# Side-chain replacements in a minibinder against a DNA repair methyltransferase

The target was methylated-DNA--[protein]-cysteine S-methyltransferase from Lactobacillaceae.

Target sequence: MTQLYYDTVPFEDGLLQLLASSKGIVFIGSPNESVSEANTYIDDPLAVANAIKDTSITEPYIKLLTQYLSGQTTDFDTIRIDNLTVGTQLQRDVWTALRMIPYGMTCDYSTIAQNIGKPTAIRAVASAVAKNPVLIVTPCHRVIRKDGGMGGYRGGLPMKKALLKLEQRD

Starting binder sequence: MERVLARLDELLAKRGYSPERREIVKHAYRALEEEDEGPYREFLKARGLNPDSVETSRAFTEAIIEVADIALEVLREVEEEEAQ

Computed backbone of the complex, before any changes:
């Protein structure tokens, strides 16, 4: 049984929930949601229910996320993501491809589909992007539609727009 | 498109989706296929909803997920009927 550790990240007027294991970040939630949001994304509800607070585990993640949100850093190269999240191989391939989108850049859903070798799977790619369990660090906010439309975002469009605006400061 | 949306509506109704939820899912499907969110945004505005609010934009995001889960079934059924 994997022990999870919870913490929060300030975002604007609210909080994002963070779950980590000893191996890395497992989940970053939507603004003003409880940690129970993770139950949709982690296929181990007992692990979520049994999560405890331990700042020795979570503090490095909170520090980097806070620095990013303040505009002080541009990447998360030192952060590991723990593969505990529920996901098909296609979903995991999409999330890996999302991490390749550089800070301050965007790409469209068809480019992601092409990058994972499944150029005709656009609907599945859009769904996988929307089901990203680790907001910000897996940068699904950087995917926009070819026509410039925002598409979906699990944290809501205000958060997606705020993150994109933050990244244009560089 | 309209034939696929009609079959999608029937399938969603069989799965117990409310009329309002079925409209959102159909608009998500159309927005994805036509690469144009304009009609969906106008649909929301006509009903007094803000497409850019947290609640509304999250509902659309969930509909994108739902479309991927069931759209392949609907498309296969429509294609089989047309090939008969």
């Amino acid at each position: 049984m994997t022990q999870l550790y919870y913490d929060t990240v300030p975002f604007e007027d609210g909080l994002l929930q963070l779950l980590a294991s000893s191996k890395g970040i497992v989940f970053i939630g939507s603004p003003n949601e409880s940690v129970s949001e993770a139950n949709t994304y982690i296929d181990d509800p007992l692990a979520v229910a049994n999560a405890i607070k331990d700042t020795s585990i979570t503090e490095p993640y909170i520090k980097l996320l806070t620095q990013y949100l303040s505009g002080q850093t541009t990447d998360f190269d030192t952060i590991r993501i723990d593969n505990l999240t529920v996901g098909t191989q296609l979903q995991r391939d999409v999330w890996t491809a999302l991490r390749m989108i550089p800070y301050g850049m965007t790409c469209d859903y068809s480019t992601i589909a092409q990058n994972i070798g499944k150029p005709t799977a656009i609907r599945a790619v859009a769904s996988a992007v929307a089901k990203n369990p680790v907001l910000i660090v897996t940068p699904c906010h950087r995917v926009i539609r070819k026509d410039g439309g925002m598409g979906g975002y699990r944290g809501g469009l205000p958060m997606k727009k705020a993150l994109l605006k933050l990244e244009q400061r560089d | 498109m309209e034939r696929v949306l009609a079959r999608l509506d029937e399938l969603l109704a069989k799965r117990g989706y409310s009329p309002e939820r079925r409209e959102i899912v159909k608009h998500a499907y159309r927005a994805l296929e036509e690469e144009d969110e304009g009609p969906y945004r106008e649909f929301l505005k006509a009903r007094g909803l803000n497409p850019d609010s947290v609640e509304t934009s999250r509902a659309f995001t969930e509909a994108i997920i739902e479309v991927a889960d069931i759209a392949l079934e609907v498309l296969r059924e429509v294609e089989e009927e047309e090939a008969q």

Nothing was measured experimentally; all structures and binding effects were computational predictions.

## Trial 1: E33→W/E35→N

In the starting design, which served as the first template, E33→W/E35→N was predicted to destabilize the complex greatly. Binder E33, in helix 2, had formed a salt bridge with target R123, while the loop residue E35 had only grazed the target. The variant could not be placed reliably. Loss of the charge pair was a plausible cause, although the two replacements were not separated. Neither was kept.

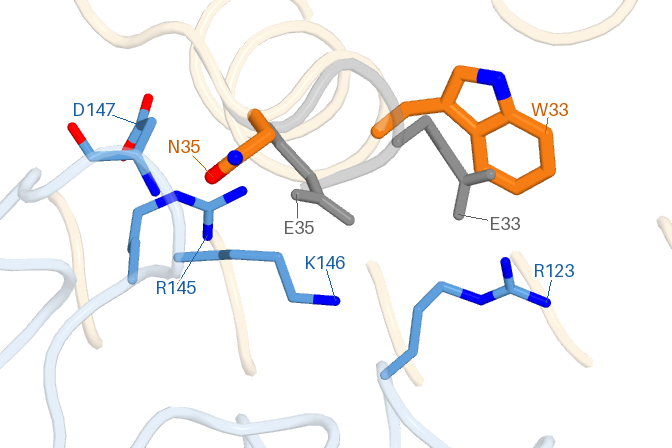
E33→W/E35→N overlaid on the template pose near target R123, R145, K146 and D147, with old side chains gray, new ones orange and target residues blue. Throughout, dashed lines are the polar contacts of just the one model drawn; a bond that most other predictions lack is treated as absent in the text.

## Trial 2: I64→F

Predicted affinity fell sharply with I64→F in helix 4, and the template was retained. Isoleucine had rested against target A126, whereas phenylalanine gave no dependable binding arrangement. Both are hydrophobic, which suggested that the larger, rigid ring did not fit the available space.

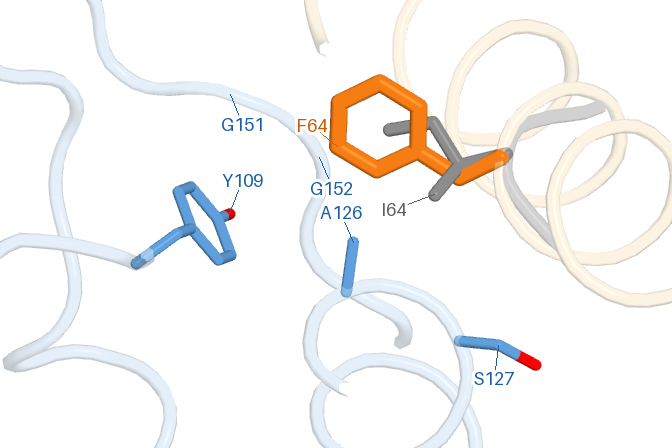
I64→F with target Y109, A126, S127, G151 and G152.

## Trial 3: L32→V/L75→F

Predicted binding was essentially unchanged by L32→V/L75→F. In binder helix 2, L32 had made only glancing contact, but V32 lay against target I122, R123 and A126, and neighboring binder E33 gained packing with R123. Position 75, in helix 4, merely brushed R123 as either leucine or phenylalanine. The added contacts brought no evident net benefit, and the pair was not adopted.

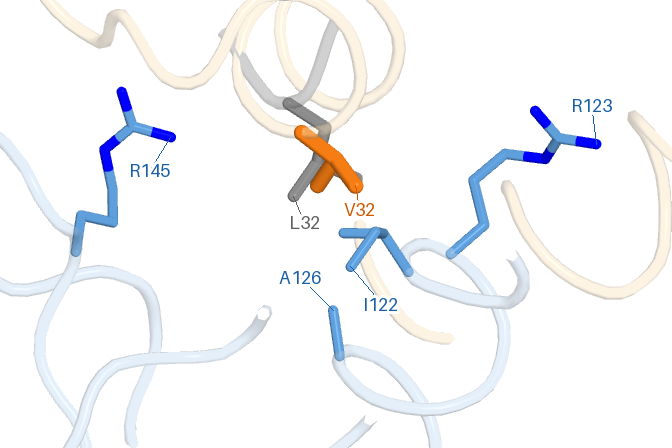
L32→V with target I122, R123, A126 and R145.

## Trial 4: R58→D

The charge reversal R58→D in helix 4 was expected to reduce affinity severely. Binder R58 had formed salt bridges with target E33 and E37, hydrogen-bonded to target S30 and the R154 backbone, and lain along target G155 and G156. With aspartate, the binder's position became uncertain. A short, negative side chain probably could not span these partners and would be repelled by the glutamates. R58 was retained.

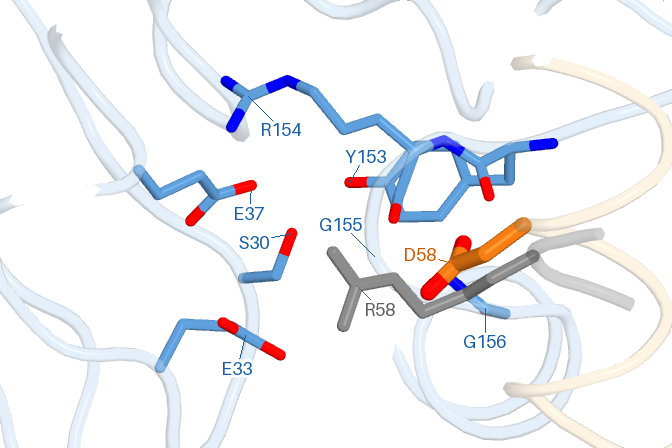
R58→D overlaid on the template pose, with target S30, E33, E37 and Y153 through G156.

## Trial 5: S57→N

S57→N, also in helix 4, greatly reduced predicted binding and was discarded. Serine had sat against target L157 and hydrogen-bonded to its backbone. No reliable complex was obtained with asparagine. Although its amide can form hydrogen bonds, a backbone partner offers little flexibility, and the longer side chain may have been unable to meet it without crowding.

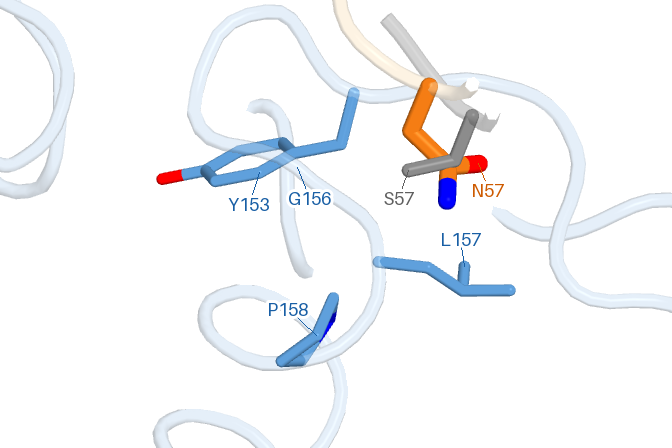
S57→N with target Y153, G156, L157 and P158.

## Trial 6: A68→D

Predicted affinity rose with A68→D in helix 4. Alanine had scarcely reached target R123, A124 and S127. Aspartate formed a salt bridge with R123 and both contacted and hydrogen-bonded to S127. The gain probably came from placing a carboxylate where a positive charge and a hydroxyl donor were within reach. This variant became the template.

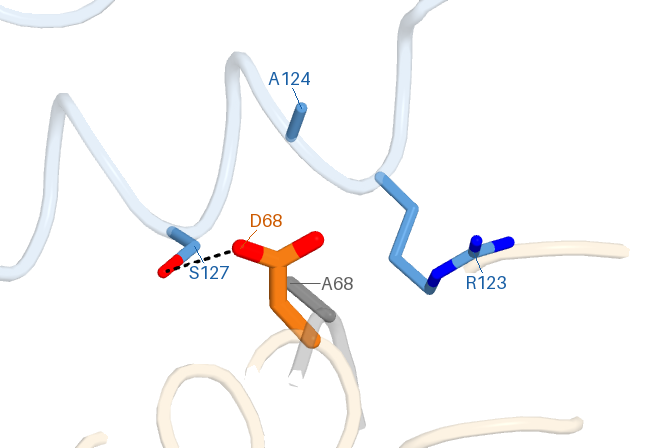
A68→D with target R123, A124 and S127.

## Trial 7: D36→T

The loop replacement D36→T was predicted to destabilize the complex and was not kept. Aspartate had made marginal contact with target R145, and threonine stayed similarly peripheral to target R145 and D147. In the starting design, D36 had lain near the like charge of D147, so removing it might have seemed helpful. The contacts did not explain the loss.

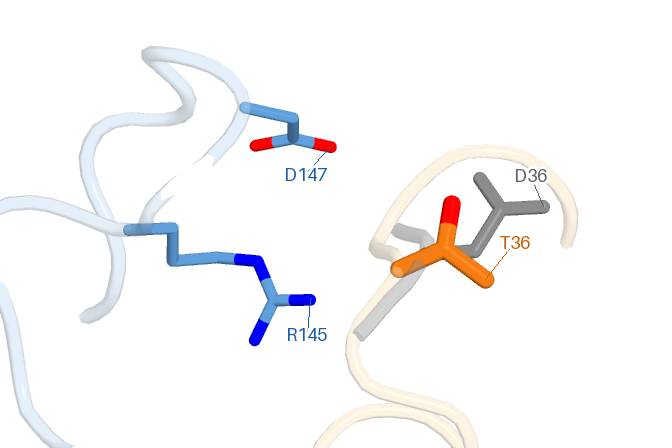
D36→T with target R145 and D147.

## Trial 8: L75→E

L75→E, farther along helix 4, was expected to enhance affinity. Leucine had made no persistent contact with the target, whereas glutamate formed a salt bridge with target R123. Binder Y29 lost its contact with that arginine, but the new charge pair apparently outweighed this. The template now carried both D68 and E75.

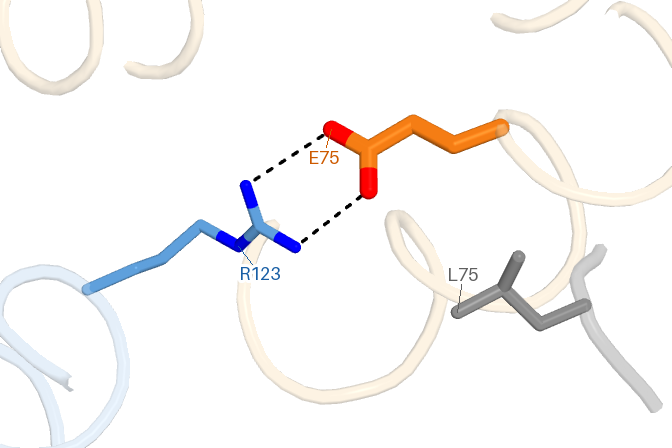
L75→E beside target R123, with the previous binder overlaid on the new pose.

## Trial 9: S57→V/T61→S

With S57→V/T61→S in helix 4, predicted affinity fell steeply. Binder S57 and T61 had hydrogen-bonded to the backbones of target L157 and Y153, respectively, and T61 had also nestled against target A130, G152 and Y153. The variant had no trustworthy placement. Valine removed one hydroxyl, while serine preserved the other but gave up a methyl group. Either change could have been responsible, and both were dropped.

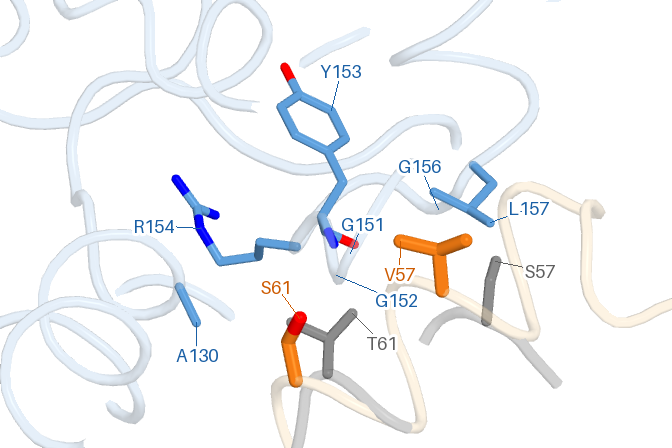
S57→V/T61→S overlaid on the template pose, with target A130, G151 through R154, G156 and L157.

## Trial 10: E35→G

E35→G left predicted binding about the same. In the template, this loop residue used its backbone to hydrogen-bond to target R145, and glycine preserved that bond. A main-chain interaction can survive removal of the side chain, which probably accounted for the tolerance. The template kept E35.

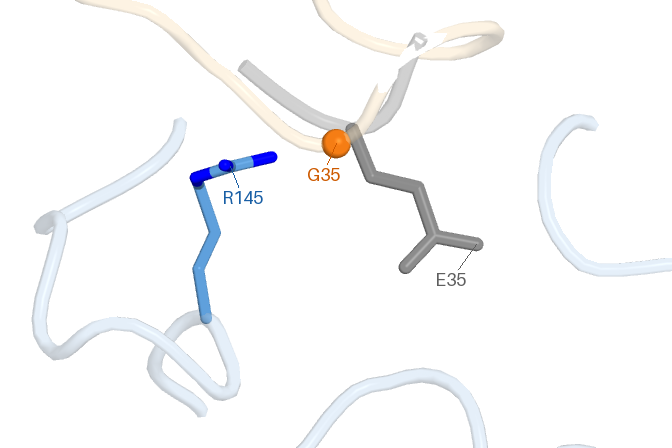
E35→G with target R145.

## Trial 11: R58→P

A large destabilization of the complex was predicted for R58→P, which was set aside. Arginine had paired with target E33 and E37 and hydrogen-bonded to the target R154 backbone; with proline, no binding mode was well defined. Proline can make none of these side-chain bonds and may also distort helix 4. Together with R58→D, the result suggested a need for arginine's reach and positive charge.

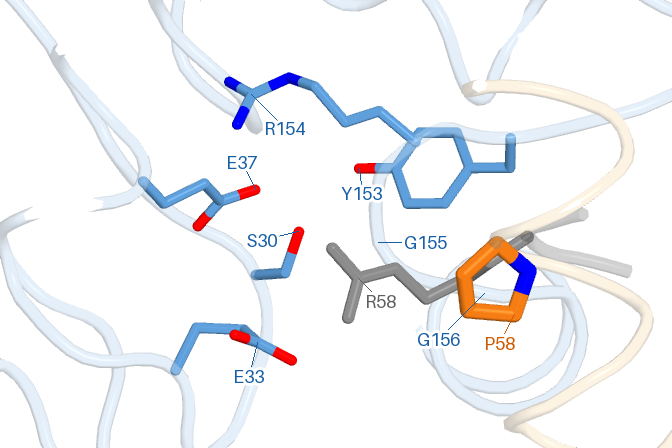
R58→P with target S30, E33, E37 and Y153 through G156.

## Trial 12: I64→T

Predicted binding was greatly reduced by I64→T, so isoleucine stayed. Threonine still contacted target A126, but binder V67, one helical turn away, lost its contact with target R123. Threonine is branched like isoleucine but smaller and polar, and it probably matched the alanine methyl group less well. Considered with I64→F, this implied that both size and hydrophobicity mattered here.

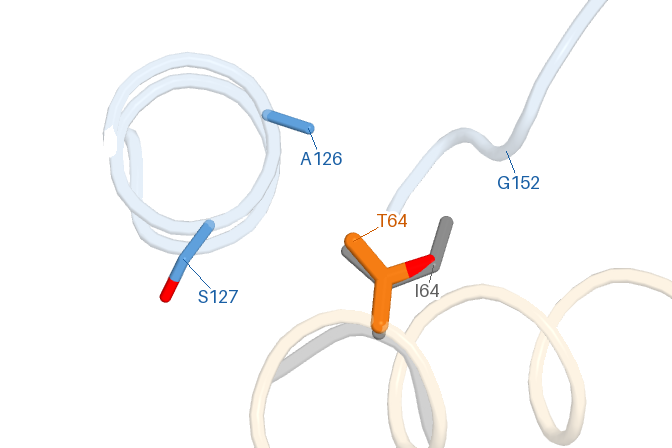
I64→T with target A126, S127 and G152.

## Trial 13: D52→E/I65→P

The pair D52→E/I65→P was predicted to stabilize the complex and entered the template. In a binder loop, E52 maintained the salt bridge that D52 had made with target K161. In helix 4, P65 lay against target A130 and K131, as I65 had. Binder L32, meanwhile, lost contact with target R123.

These contacts offered no clear explanation. Glutamate's extra length may have eased the charge pairing, or proline, though usually unfavorable within a helix, may have adjusted the local fit. Neither replacement could be credited alone.

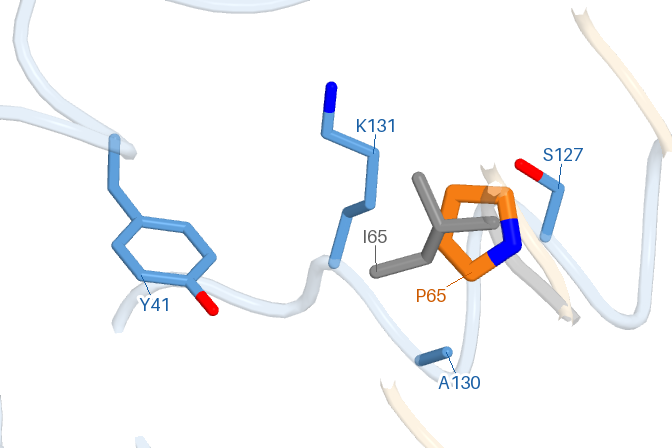
I65→P with target Y41, S127, A130 and K131.

## Trial 14: T61→G/E75→I

T61→G/E75→I was expected to reduce affinity drastically and was not carried forward. Glycine removed the side chain that had fitted against target A130, G152 and Y153 and bonded to the Y153 backbone. Isoleucine removed a charge that had paired with target R123. The binder could no longer be positioned with confidence, perhaps because helix 4 had lost two separate attachments, though their individual importance remained unresolved.

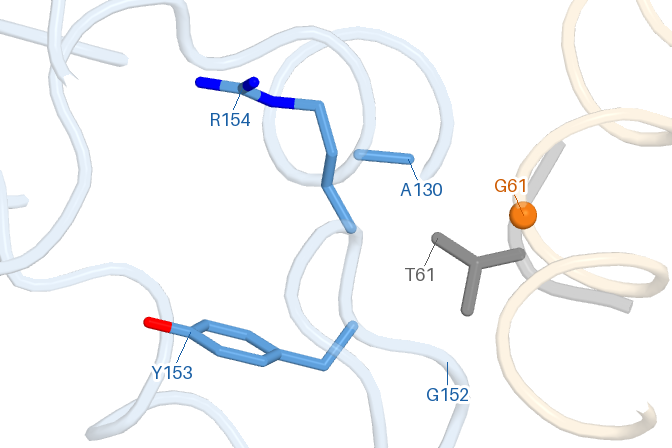
T61→G with target A130, G152, Y153 and R154.

## Trial 15: D68→L

Predicted affinity fell far below that of the template with D68→L, and aspartate was retained. In this template, D68 had contacted target R123, A124 and S127 and hydrogen-bonded to S127. Leucine yielded no convincing bound arrangement. Unlike the original small alanine, it probably pushed nonpolar bulk against polar groups, and it could not replace the hydrogen bond.

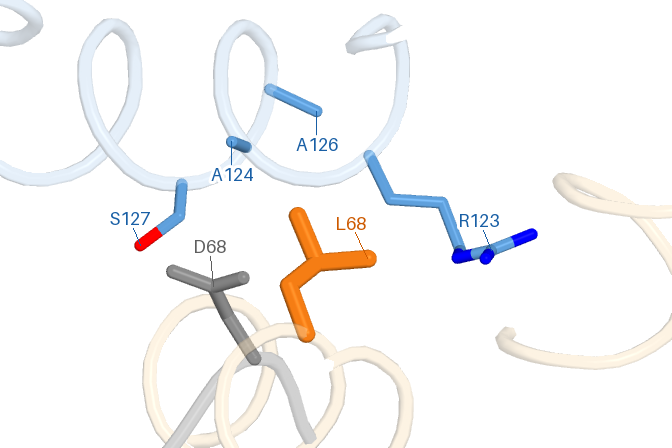
D68→L with target R123, A124, A126 and S127.

## The final design: D52→E/I65→P/A68→D/L75→E

The best design was the template established in trial 13. Its predicted binding was greatly improved over the start, and its interface was modeled with confidence.

Final binder sequence: MERVLARLDELLAKRGYSPERREIVKHAYRALEEEDEGPYREFLKARGLNPESVETSRAFTEAIPEVDDIALEVEREVEEEEAQ

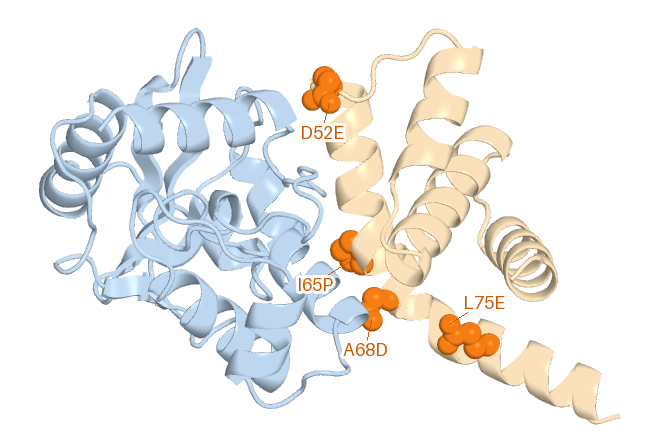
The final complex, with the target pale blue, the binder pale orange and side chains differing from the start shown as orange spheres.

## What the target wants from a binder

The predictions favored an interface carried mainly by binder helix 4. They supported a long, positive side chain at position 58, facing target E33 and E37, and a medium-sized aliphatic one at 64, against target A126. Small hydroxyl-bearing residues at binder positions 57 and 61 suited the target backbone, although T61 was never replaced alone.

Around target R123, the predictions favored acidic binder residues: D68, which also hydrogen-bonded to target S127, E75, and probably E33. Binder E52, facing target K161, and P65, against target A130 and K131, were supported only as a pair.

The predictions argued against aspartate or proline at binder position 58, asparagine at 57, phenylalanine or threonine at 64, leucine at 68 and, less strongly, threonine at 36. Overall, they favored preserving the close fit of S57, R58, T61 and I64 while adding complementary charge where binder side chains had made little contact.